# Side-chain edits in a minibinder against a Caballeronia bacteriophage protein

A protein surface made largely of strands and loops poses a mixed chemical problem. Nonpolar side chains lie among hydroxyls, charges and backbone amides, and a partner must displace water from the former without leaving the polar groups unsatisfied. The target here, a bacteriophage protein from Caballeronia (possibly one domain of it), presents such a site to a helical minibinder of 83 residues.

Target sequence: MIKKDWIVPSTGALATVHVVAQVQLDYSGSNTLTASVSSFVDEAAYAANKFAMFVQQIPIDGLPADGENPQDYAYARLVEAVPDGEVTPYANRRVFALGEIVPNAVAAPE

Starting binder sequence: SLEEADEEFEALQRQFVAFFADESAFPSPRAQVRFARRFLRFLDRAERDPGRFSPRIREIVESRREFPGEAFERLRELIRAAQ

Folding the sequences together gives this model.
């Protein structure tokens, strides 16, 4: 999961953990991964299977390498620092820039 | 007044966060339904008559159209289940 404070625009409410729930790989020419990211109040809410406060689709240019886990790739690309002079048609591409990648929380002790 | 609307919104935002964090923050399912109705009605009022609300609330209401989010559907489902 990603730890980062994010104010959900449609509610003004603070979400603090974000999970890549799904990835879609497009090899048809765009070579894009689309990450479905679910945002929660905190780790405890996620671990207790509470509702996400927000779900969004984030297109990422580029695909994982052969043998690379697509979810791990998505997490790594989502937390990248914003490149200087970046031009992107996707307003939400850099929402999770500089977030901290941590293991998913669980209800039981490890 | 604008101050009263801002105070009401801040209270509703705290309840919204509580609803998605911990159900025990509400004393009963009926209290959750009351919150859900108040929150959605507040946003609907702000959408219909934005001049009576602060720029902050207007921006949030406008963002709701662009970012509709599943959270609002969860609140609507809660209200429907109580009917």
């Amino acid at each position: 999961m990603i730890k980062k404070d994010w104010i959900v625009p449609s509610t003004g409410a603070l979400a603090t953990v974000h999970v890549v729930a799904q990835v879609q790989l497009d090899y048809s020419g765009s070579n894009t991964l689309t990450a479905s990211v679910s945002s929660f109040v905190d780790e405890a809410a996620y671990a207790a299977n509470k509702f996400a406060m927000f779900v969004q689709q984030i297109p990422i240019d580029g695909l994982p390498a052969d043998g690379e886990n697509p979810q791990d790739y998505a997490y790594a690309r989502l937390v990248e620092a914003v490149p200087d002079g970046e031009v992107t048609p996707y307003a939400n591409r850099r929402v999770f820039a500089l977030g901290e990648i941590v293991p998913n929380a669980v209800a039981a002790p490890e | 007044s604008l101050e009263e609307a801002d105070e009401e919104f801040e209270a509703l935002q705290r309840q919204f966060v509580a609803f998605f964090a911990d159900e025990s923050a509400f004393p009963s399912p009926r209290a959750q339904v009351r919150f859900a109705r108040r929150f959605l009605r507040f946003l609907d009022r702000a959408e219909r008559d934005p001049g009576r609300f602060s720029p902050r609330i207007r921006e949030i209401v406008e963002s709701r159209r662009e970012f509709p989010g599943e959270a609002f559907e969860r609140l609507r489902e809660l209200i429907r289940a109580a009917q």

All structures and outcomes below are computed rather than measured. Each trial makes an edit to the best binder so far, called the reference, and is judged against it. The first reference is the starting design, which has no reliably modelled position on the target.

## Trial 1: Phe72Val

Phe72Val is annotated as affinity-reducing in the prediction. The edit replaces an aromatic ring in a binder loop with a smaller, branched side chain. Neither design can be placed reliably on the target, so no contacts explain the difference. The starting design remains the reference.

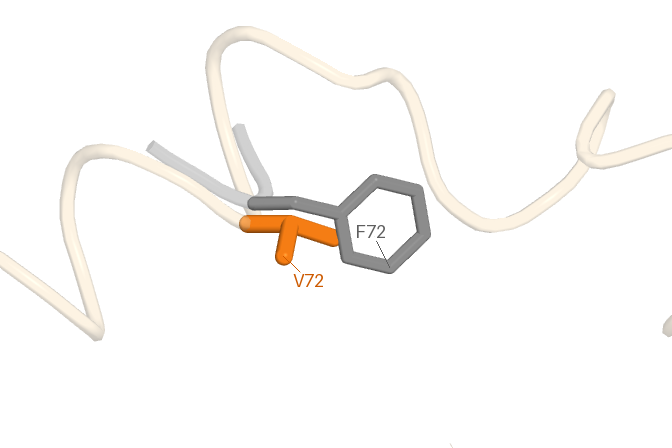
Phe72Val, with the old binder laid onto the new pose, the old side chain in gray and the new in orange; target residues, blue in close-ups, are too distant to be drawn here. Here and below, any dashes link polar atoms that lie close in one sampled model; the text goes by what most predictions agree on, which may be fewer bonds.

## Trial 2: Glu70Phe

Glu70Phe is predicted to stabilize the complex with the target. The binder now takes up a defined position, with its new loop phenylalanine resting against Val55 on a target strand. A nonpolar ring plausibly suits this neighbor better than a carboxylate, which is costly to remove from water. The edit is carried forward into the new reference.

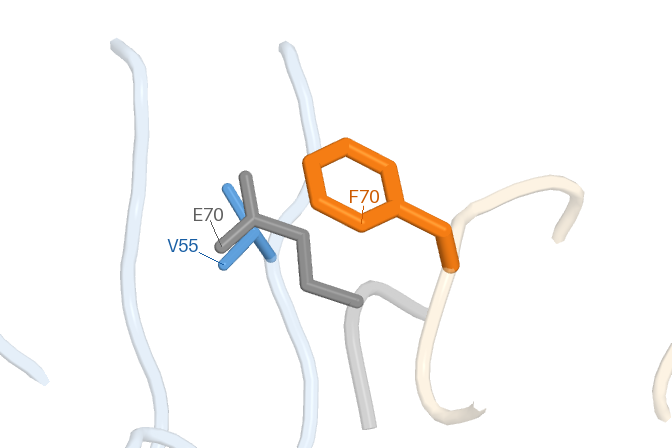
Glu70Phe beside target Val55, with the old binder laid onto the new pose.

## Trial 3: Ile60Val

Upon Ile60Val, the complex is expected to form less readily. In the reference, Ile60 on binder helix 3 lies against target Thr11 and shares a backbone hydrogen bond with target Ser10. The variant has no dependable placement. Valine offers the same backbone groups, so the missing side-chain carbon probably matters for the fit against this target loop. Ile60 is retained.

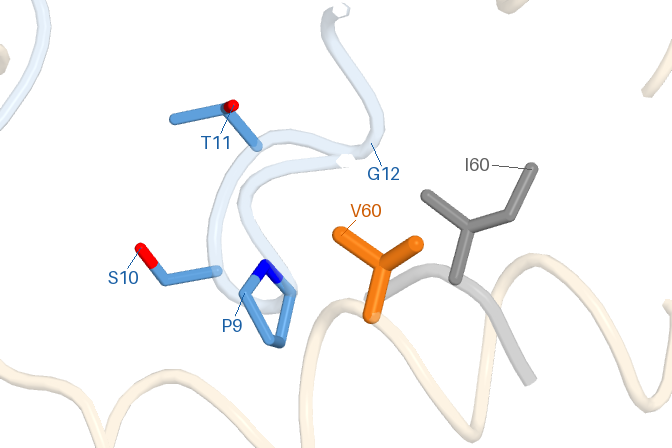
Ile60Val with target Pro9, Ser10, Thr11 and Gly12.

## Trial 4: Phe70Pro

The predicted affinity of the Phe70Pro variant comes out far behind that of the reference. The binder loop loses the ring that meets target Val55, and the binding arrangement becomes uncertain. Proline also restricts the backbone and lacks an amide hydrogen, either of which could hinder a loop lying beside a strand. Phe70 stays.

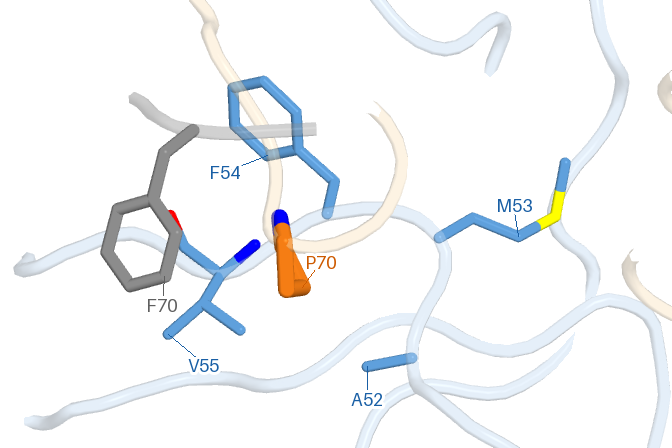
Phe70Pro laid onto the earlier design's pose, with target Ala52, Met53, Phe54 and Val55.

## Trial 5: Glu23Ile

The computed annotation for Glu23Ile is strongly affinity-reducing. Glu23, in the loop after binder helix 1, only grazes target Phe51 in the reference, and the variant cannot be positioned with confidence. So slight a contact does not explain so large a loss, although a branched, nonpolar residue may be ill suited to this loop. The edit is dropped.

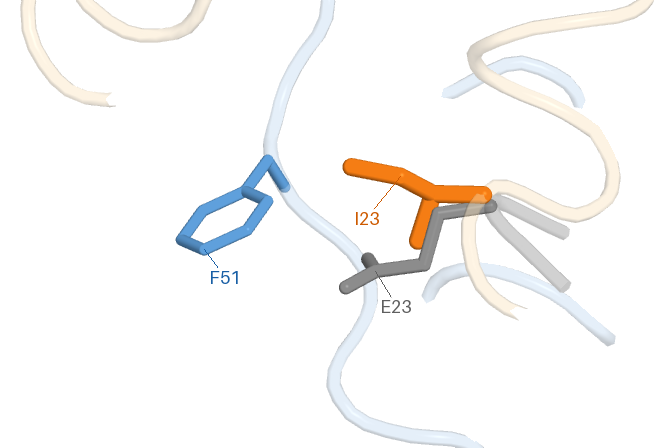
Glu23Ile laid onto the earlier design's pose, near target Phe51.

## Trial 6: Glu23Asp

Glu23Asp destabilizes the modelled complex. Aspartate keeps the negative charge on a shorter side chain, yet the reference arrangement, in which binder Glu23 brushes target Phe51, gives way to an uncertain one. Charge alone therefore seems insufficient, and reach or loop geometry may also count. The reference keeps Glu23.

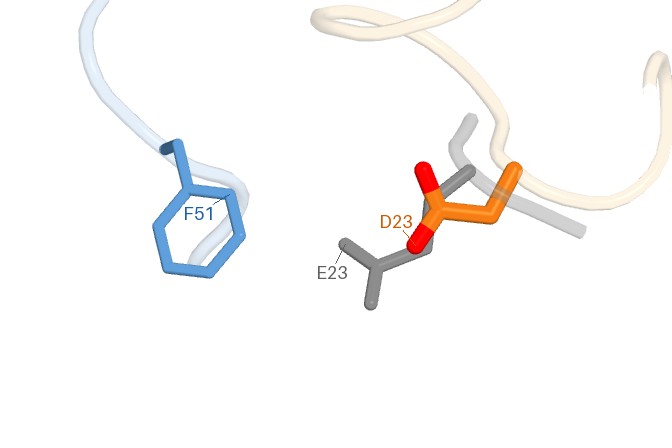
Glu23Asp with target Phe51.

## Trial 7: Ser63Ala

With Ser63Ala, the complex is predicted to form far more readily. Ser63 on binder helix 3 contacts target Pro9 and hydrogen-bonds to the backbone of target Ser10, whereas alanine keeps only the proline contact. Elsewhere, binder Asp22 comes against target Lys50, binder Phe39 loses its packing with target Thr11, and binder Ile60 loses its backbone bond to target Ser10.

A hydrogen bond at an interface has to repay the cost of shedding water, and a nonpolar side chain may simply suit the proline ring better. The scattered changes also suggest that the binder settles differently. The edit joins Glu70Phe in the reference.

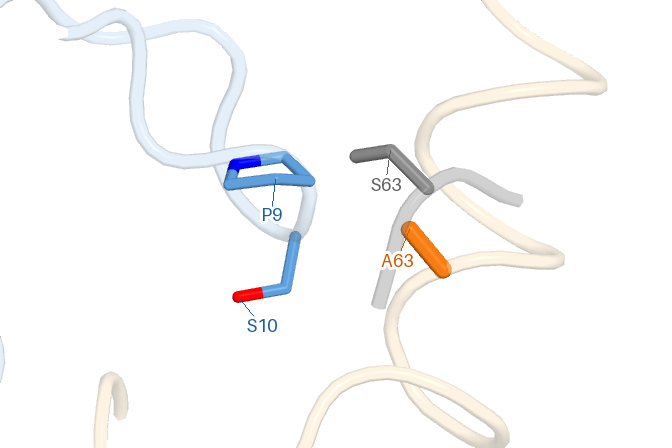
Ser63Ala with target Pro9 and Ser10.

## Trial 8: Phe20Trp

Set against the reference, the Phe20Trp variant falls far behind in predicted affinity. Phe20 on binder helix 1 nestles against target Phe51, Ala52 and Met53, a nonpolar stretch running from a loop into a strand. With tryptophan, no reliable arrangement emerges. The patch appears to be closely matched to a phenyl ring, leaving little room for the larger indole. Phe20 is kept.

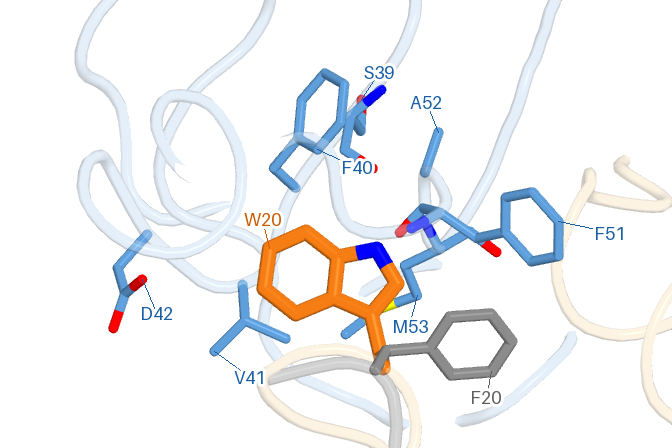
Phe20Trp laid onto the earlier design's pose, with target residues including Val41, Phe51, Ala52 and Met53.

## Trial 9: Arg64His

Arg64His is classed as strongly affinity-reducing in the prediction. At this position on binder helix 3, arginine and histidine both merely skim target Ser10, but the variant loses the contact between binder Ile60 and that serine. An indirect disturbance of the helix is possible, though the contacts hardly account for the size of the effect. Arg64 remains.

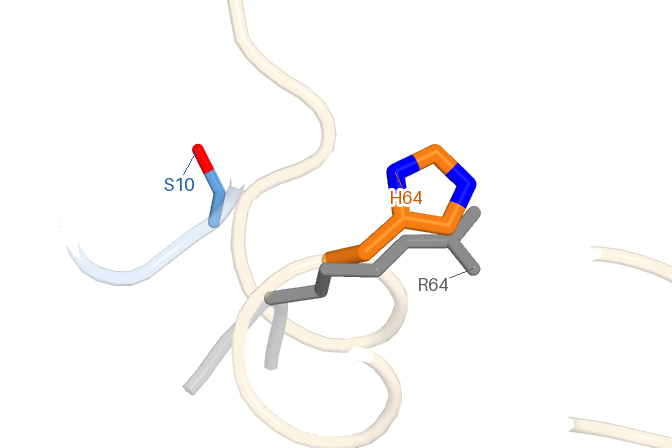
Arg64His with target Ser10.

## Trial 10: Arg74Trp

The computed outcome of Arg74Trp is a much less stable complex. Both side chains lie against target Phe51 from binder helix 4, but the salt bridge between binder Asp22 and target Lys50 disappears in the variant. The bulky ring gains no new partner and may shift the binder enough to separate that charge pair. The reference is unchanged.

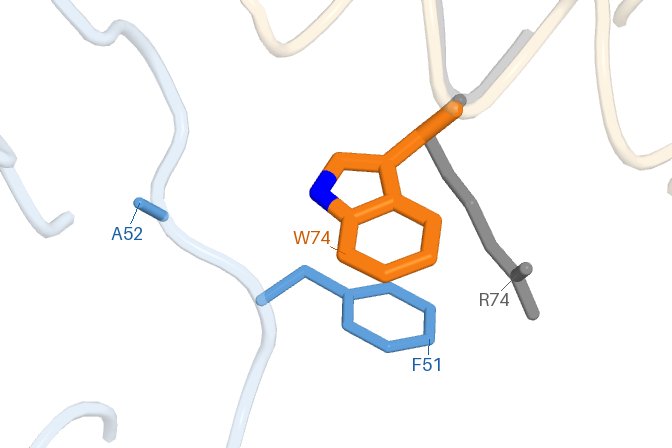
Arg74Trp with target Phe51 and Ala52.

## Trial 11: Glu23Trp

Upon Glu23Trp, the modelled complex forms less readily. In the current reference, binder Glu23 makes a salt bridge with target Lys50. Tryptophan instead leans on target Lys50 and Phe51, while binder Asp22 loses its packing against the lysine. The added nonpolar contact apparently fails to repay these losses. Together with the isoleucine and aspartate variants, this suggests that both the charge and the length of glutamate matter, and Glu23 stays.

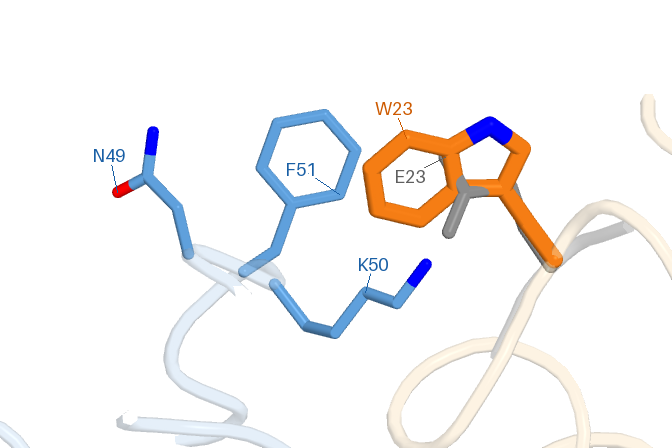
Glu23Trp with target Asn49, Lys50 and Phe51.

## Trial 12: Phe67Leu

The expected affinity of the Phe67Leu variant trails that of the reference. From the loop after binder helix 3, Phe67 reaches into a cluster of target Trp6, Pro9, Phe54, Asn92 and Val95. Leucine touches only Phe54 of that group, and binder Gln13 also loses its packing against target Gly12. Nonpolar character alone seems inadequate where a broad, flat ring can span the cluster. The edit is not adopted.

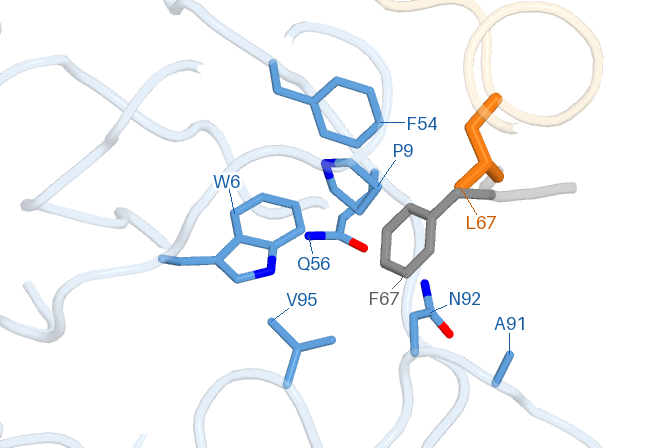
Phe67Leu with target residues including Trp6, Pro9, Phe54, Asn92 and Val95.

## Trial 13: Ala21Glu

The prediction marks Ala21Glu as sharply affinity-reducing. Ala21 on binder helix 1 sits against target Val41. Glutamate preserves that contact but brings its negative charge close to target Asp42. Repulsion between the carboxylates is a likely cause, perhaps compounded by placing a charge beside a nonpolar valine. Ala21 is retained.

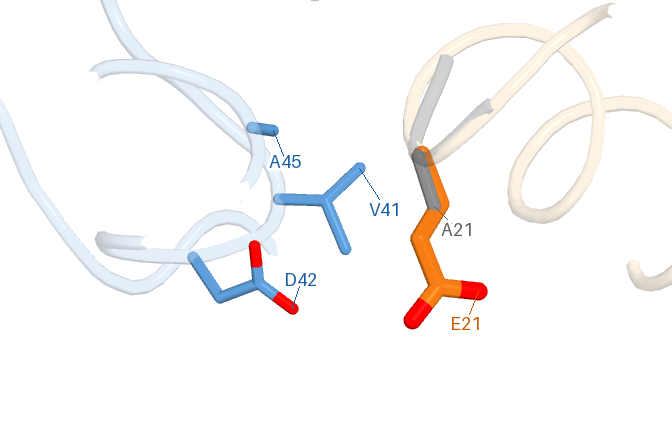
Ala21Glu with target Val41, Asp42 and Ala45.

## Trial 14: Ala63Met

Ala63Met stabilizes the predicted complex. Like alanine, methionine meets target Pro9 from binder helix 3. Elsewhere, binder Glu23 gains contact with target Phe51, and binder Gln13 gives up a hydrogen bond to the backbone of target Gly12. A longer, flexible nonpolar chain may cover the proline more fully, although the contacts do not settle the cause. Met63 is carried forward alongside Phe70.

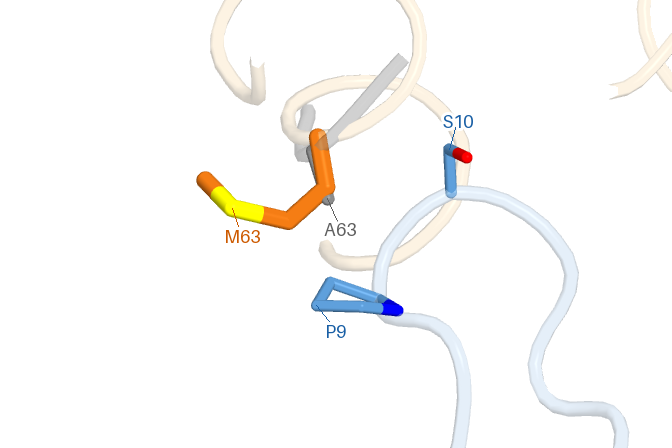
Ala63Met with target Pro9 and Ser10.

## Trial 15: Gln13Ser

After Gln13Ser, the complex is expected to form far less readily. In the reference, Gln13 on binder helix 1 hydrogen-bonds to the backbone of target Thr11, whereas the variant has no well-defined position on the target. Serine is also polar, but it is probably too short to bridge the same gap. Gln13 is kept.

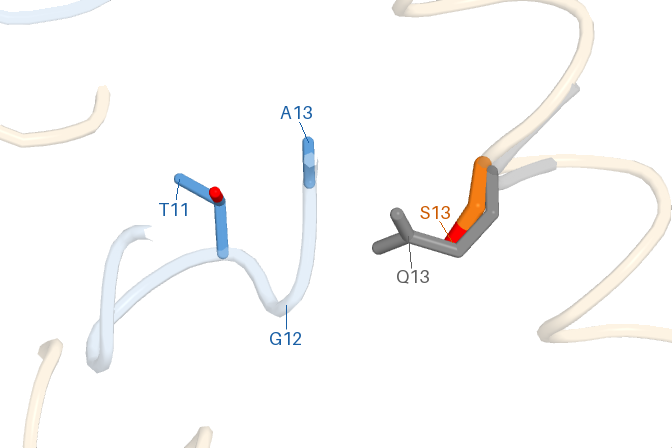
Gln13Ser laid onto the earlier design's pose, with target Thr11, Gly12 and Ala13.

## Trial 16: Phe20Val

In computed affinity, the Phe20Val variant comes out far behind the reference. The edit removes the ring through which binder helix 1 engages target Phe51, Ala52 and Met53, and the placement becomes unreliable. Valine probably cannot cover this patch, and it is also less favorable in a helix. Since the larger tryptophan fares badly too, the position appears to select for shape. Phe20 remains.

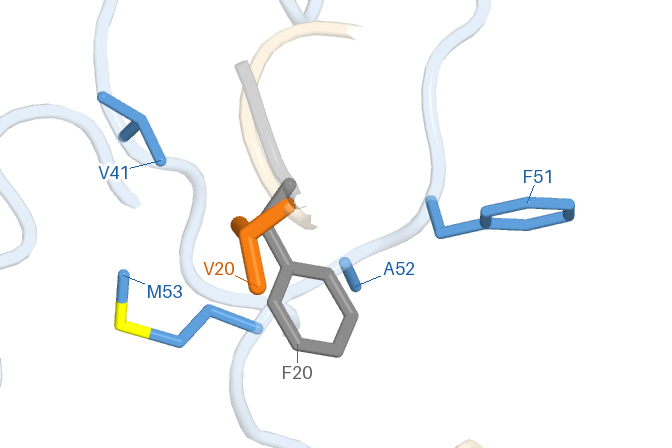
Phe20Val laid onto the earlier design's pose, with target Val41, Phe51, Ala52 and Met53.

## Trial 17: Phe39Tyr

The predicted annotation for Phe39Tyr is strongly affinity-reducing. Either ring on binder helix 2 makes only glancing contact with target Thr11. Binder Gln13 regains its hydrogen bond to the backbone of target Gly12, and binder Phe72 meets target Ser10. However, binder Asp22 and Glu23 both lose their salt bridges to target Lys50, and Asp22 no longer rests against it.

The added hydroxyl may alter the binder's own packing or its seating on the target, at the expense of those charge pairs. The edit is discarded.

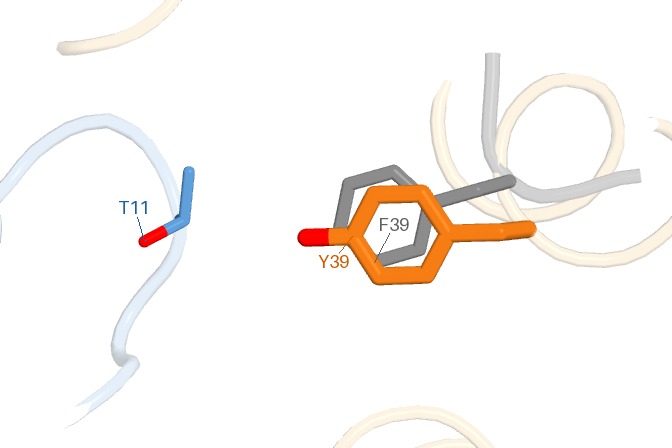
Phe39Tyr with target Thr11.

## Trial 18: Met63Tyr

Met63Tyr greatly destabilizes the modelled complex. Tyrosine extends the contacts of this helix 3 position from target Pro9 to target Ser10 and Phe54. Binder Phe39, Phe70 and Ala71 also gain packing against target Thr11, Val55 and Met53, respectively. In exchange, binder Phe67 loses target Trp6 and Pro9, and binder Phe19 loses target Phe51.

The rigid ring plausibly crowds Phe67 within its cluster, a cost that the new contacts do not seem to offset. The reference keeps Met63.

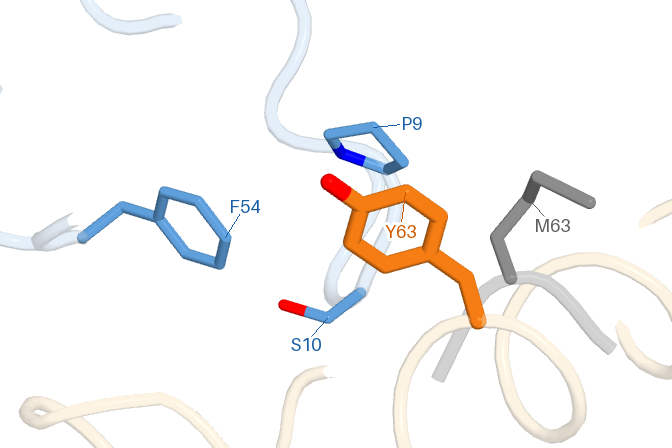
Met63Tyr with target Pro9, Ser10 and Phe54.

## The design with Ser63Met and Glu70Phe

The best design overall carries Glu70Phe and Ser63Met, the latter reached by way of alanine. Its predicted binding is far better than that of the starting design, and its interface is modelled with confidence.

Final binder sequence: SLEEADEEFEALQRQFVAFFADESAFPSPRAQVRFARRFLRFLDRAERDPGRFSPRIREIVEMRREFPGFAFERLRELIRAAQ

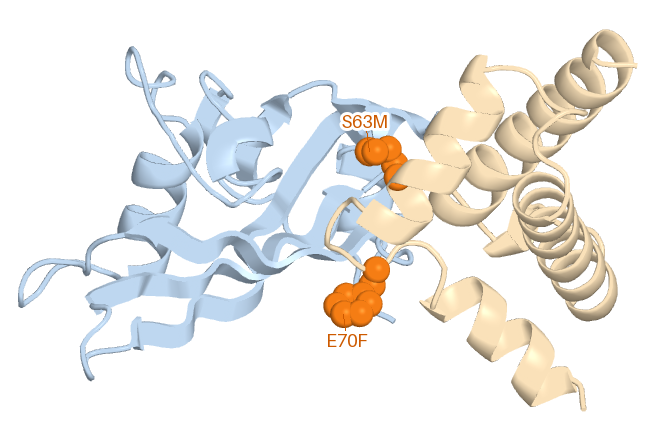
The whole final complex, with the target in pale blue, the binder in pale orange and the side chains that differ from the start, Met63 and Phe70, as orange spheres.

## What the target wants from a binder

The predictions favor well-fitted phenylalanines on two largely nonpolar patches. Binder Phe20 covers target Phe51, Ala52 and Met53, supported by binder Phe16 and Phe19, which no trial tests. Binder Phe67 spans the cluster around target Trp6, Pro9 and Phe54. Nearby, binder position 63 does best with a nonpolar side chain that leaves room for Phe67: alanine improves greatly on serine, and methionine improves further.

At binder position 70, phenylalanine is favored over glutamate and proline. In the final model it engages target Val55 through a backbone hydrogen bond, so its benefit may lie partly in how it positions the loop.

Around these patches, the predictions favor side chains with sufficient reach and matching chemistry. Binder Gln13 bonds to the backbone of target Thr11, binder Ile60 lies along the same target loop, and binder Asp22 and Glu23 pair their negative charges with target Lys50.

The changes to avoid, by these predictions, are a negative charge near target Asp42, smaller side chains at binder positions 13, 20, 23, 60, 67 and 72, and bulkier rings at binder positions 20, 23, 63 and 74. Binder Phe39 and Arg64 are also best kept, since the edits tried there carry large predicted costs even though these residues scarcely reach the target.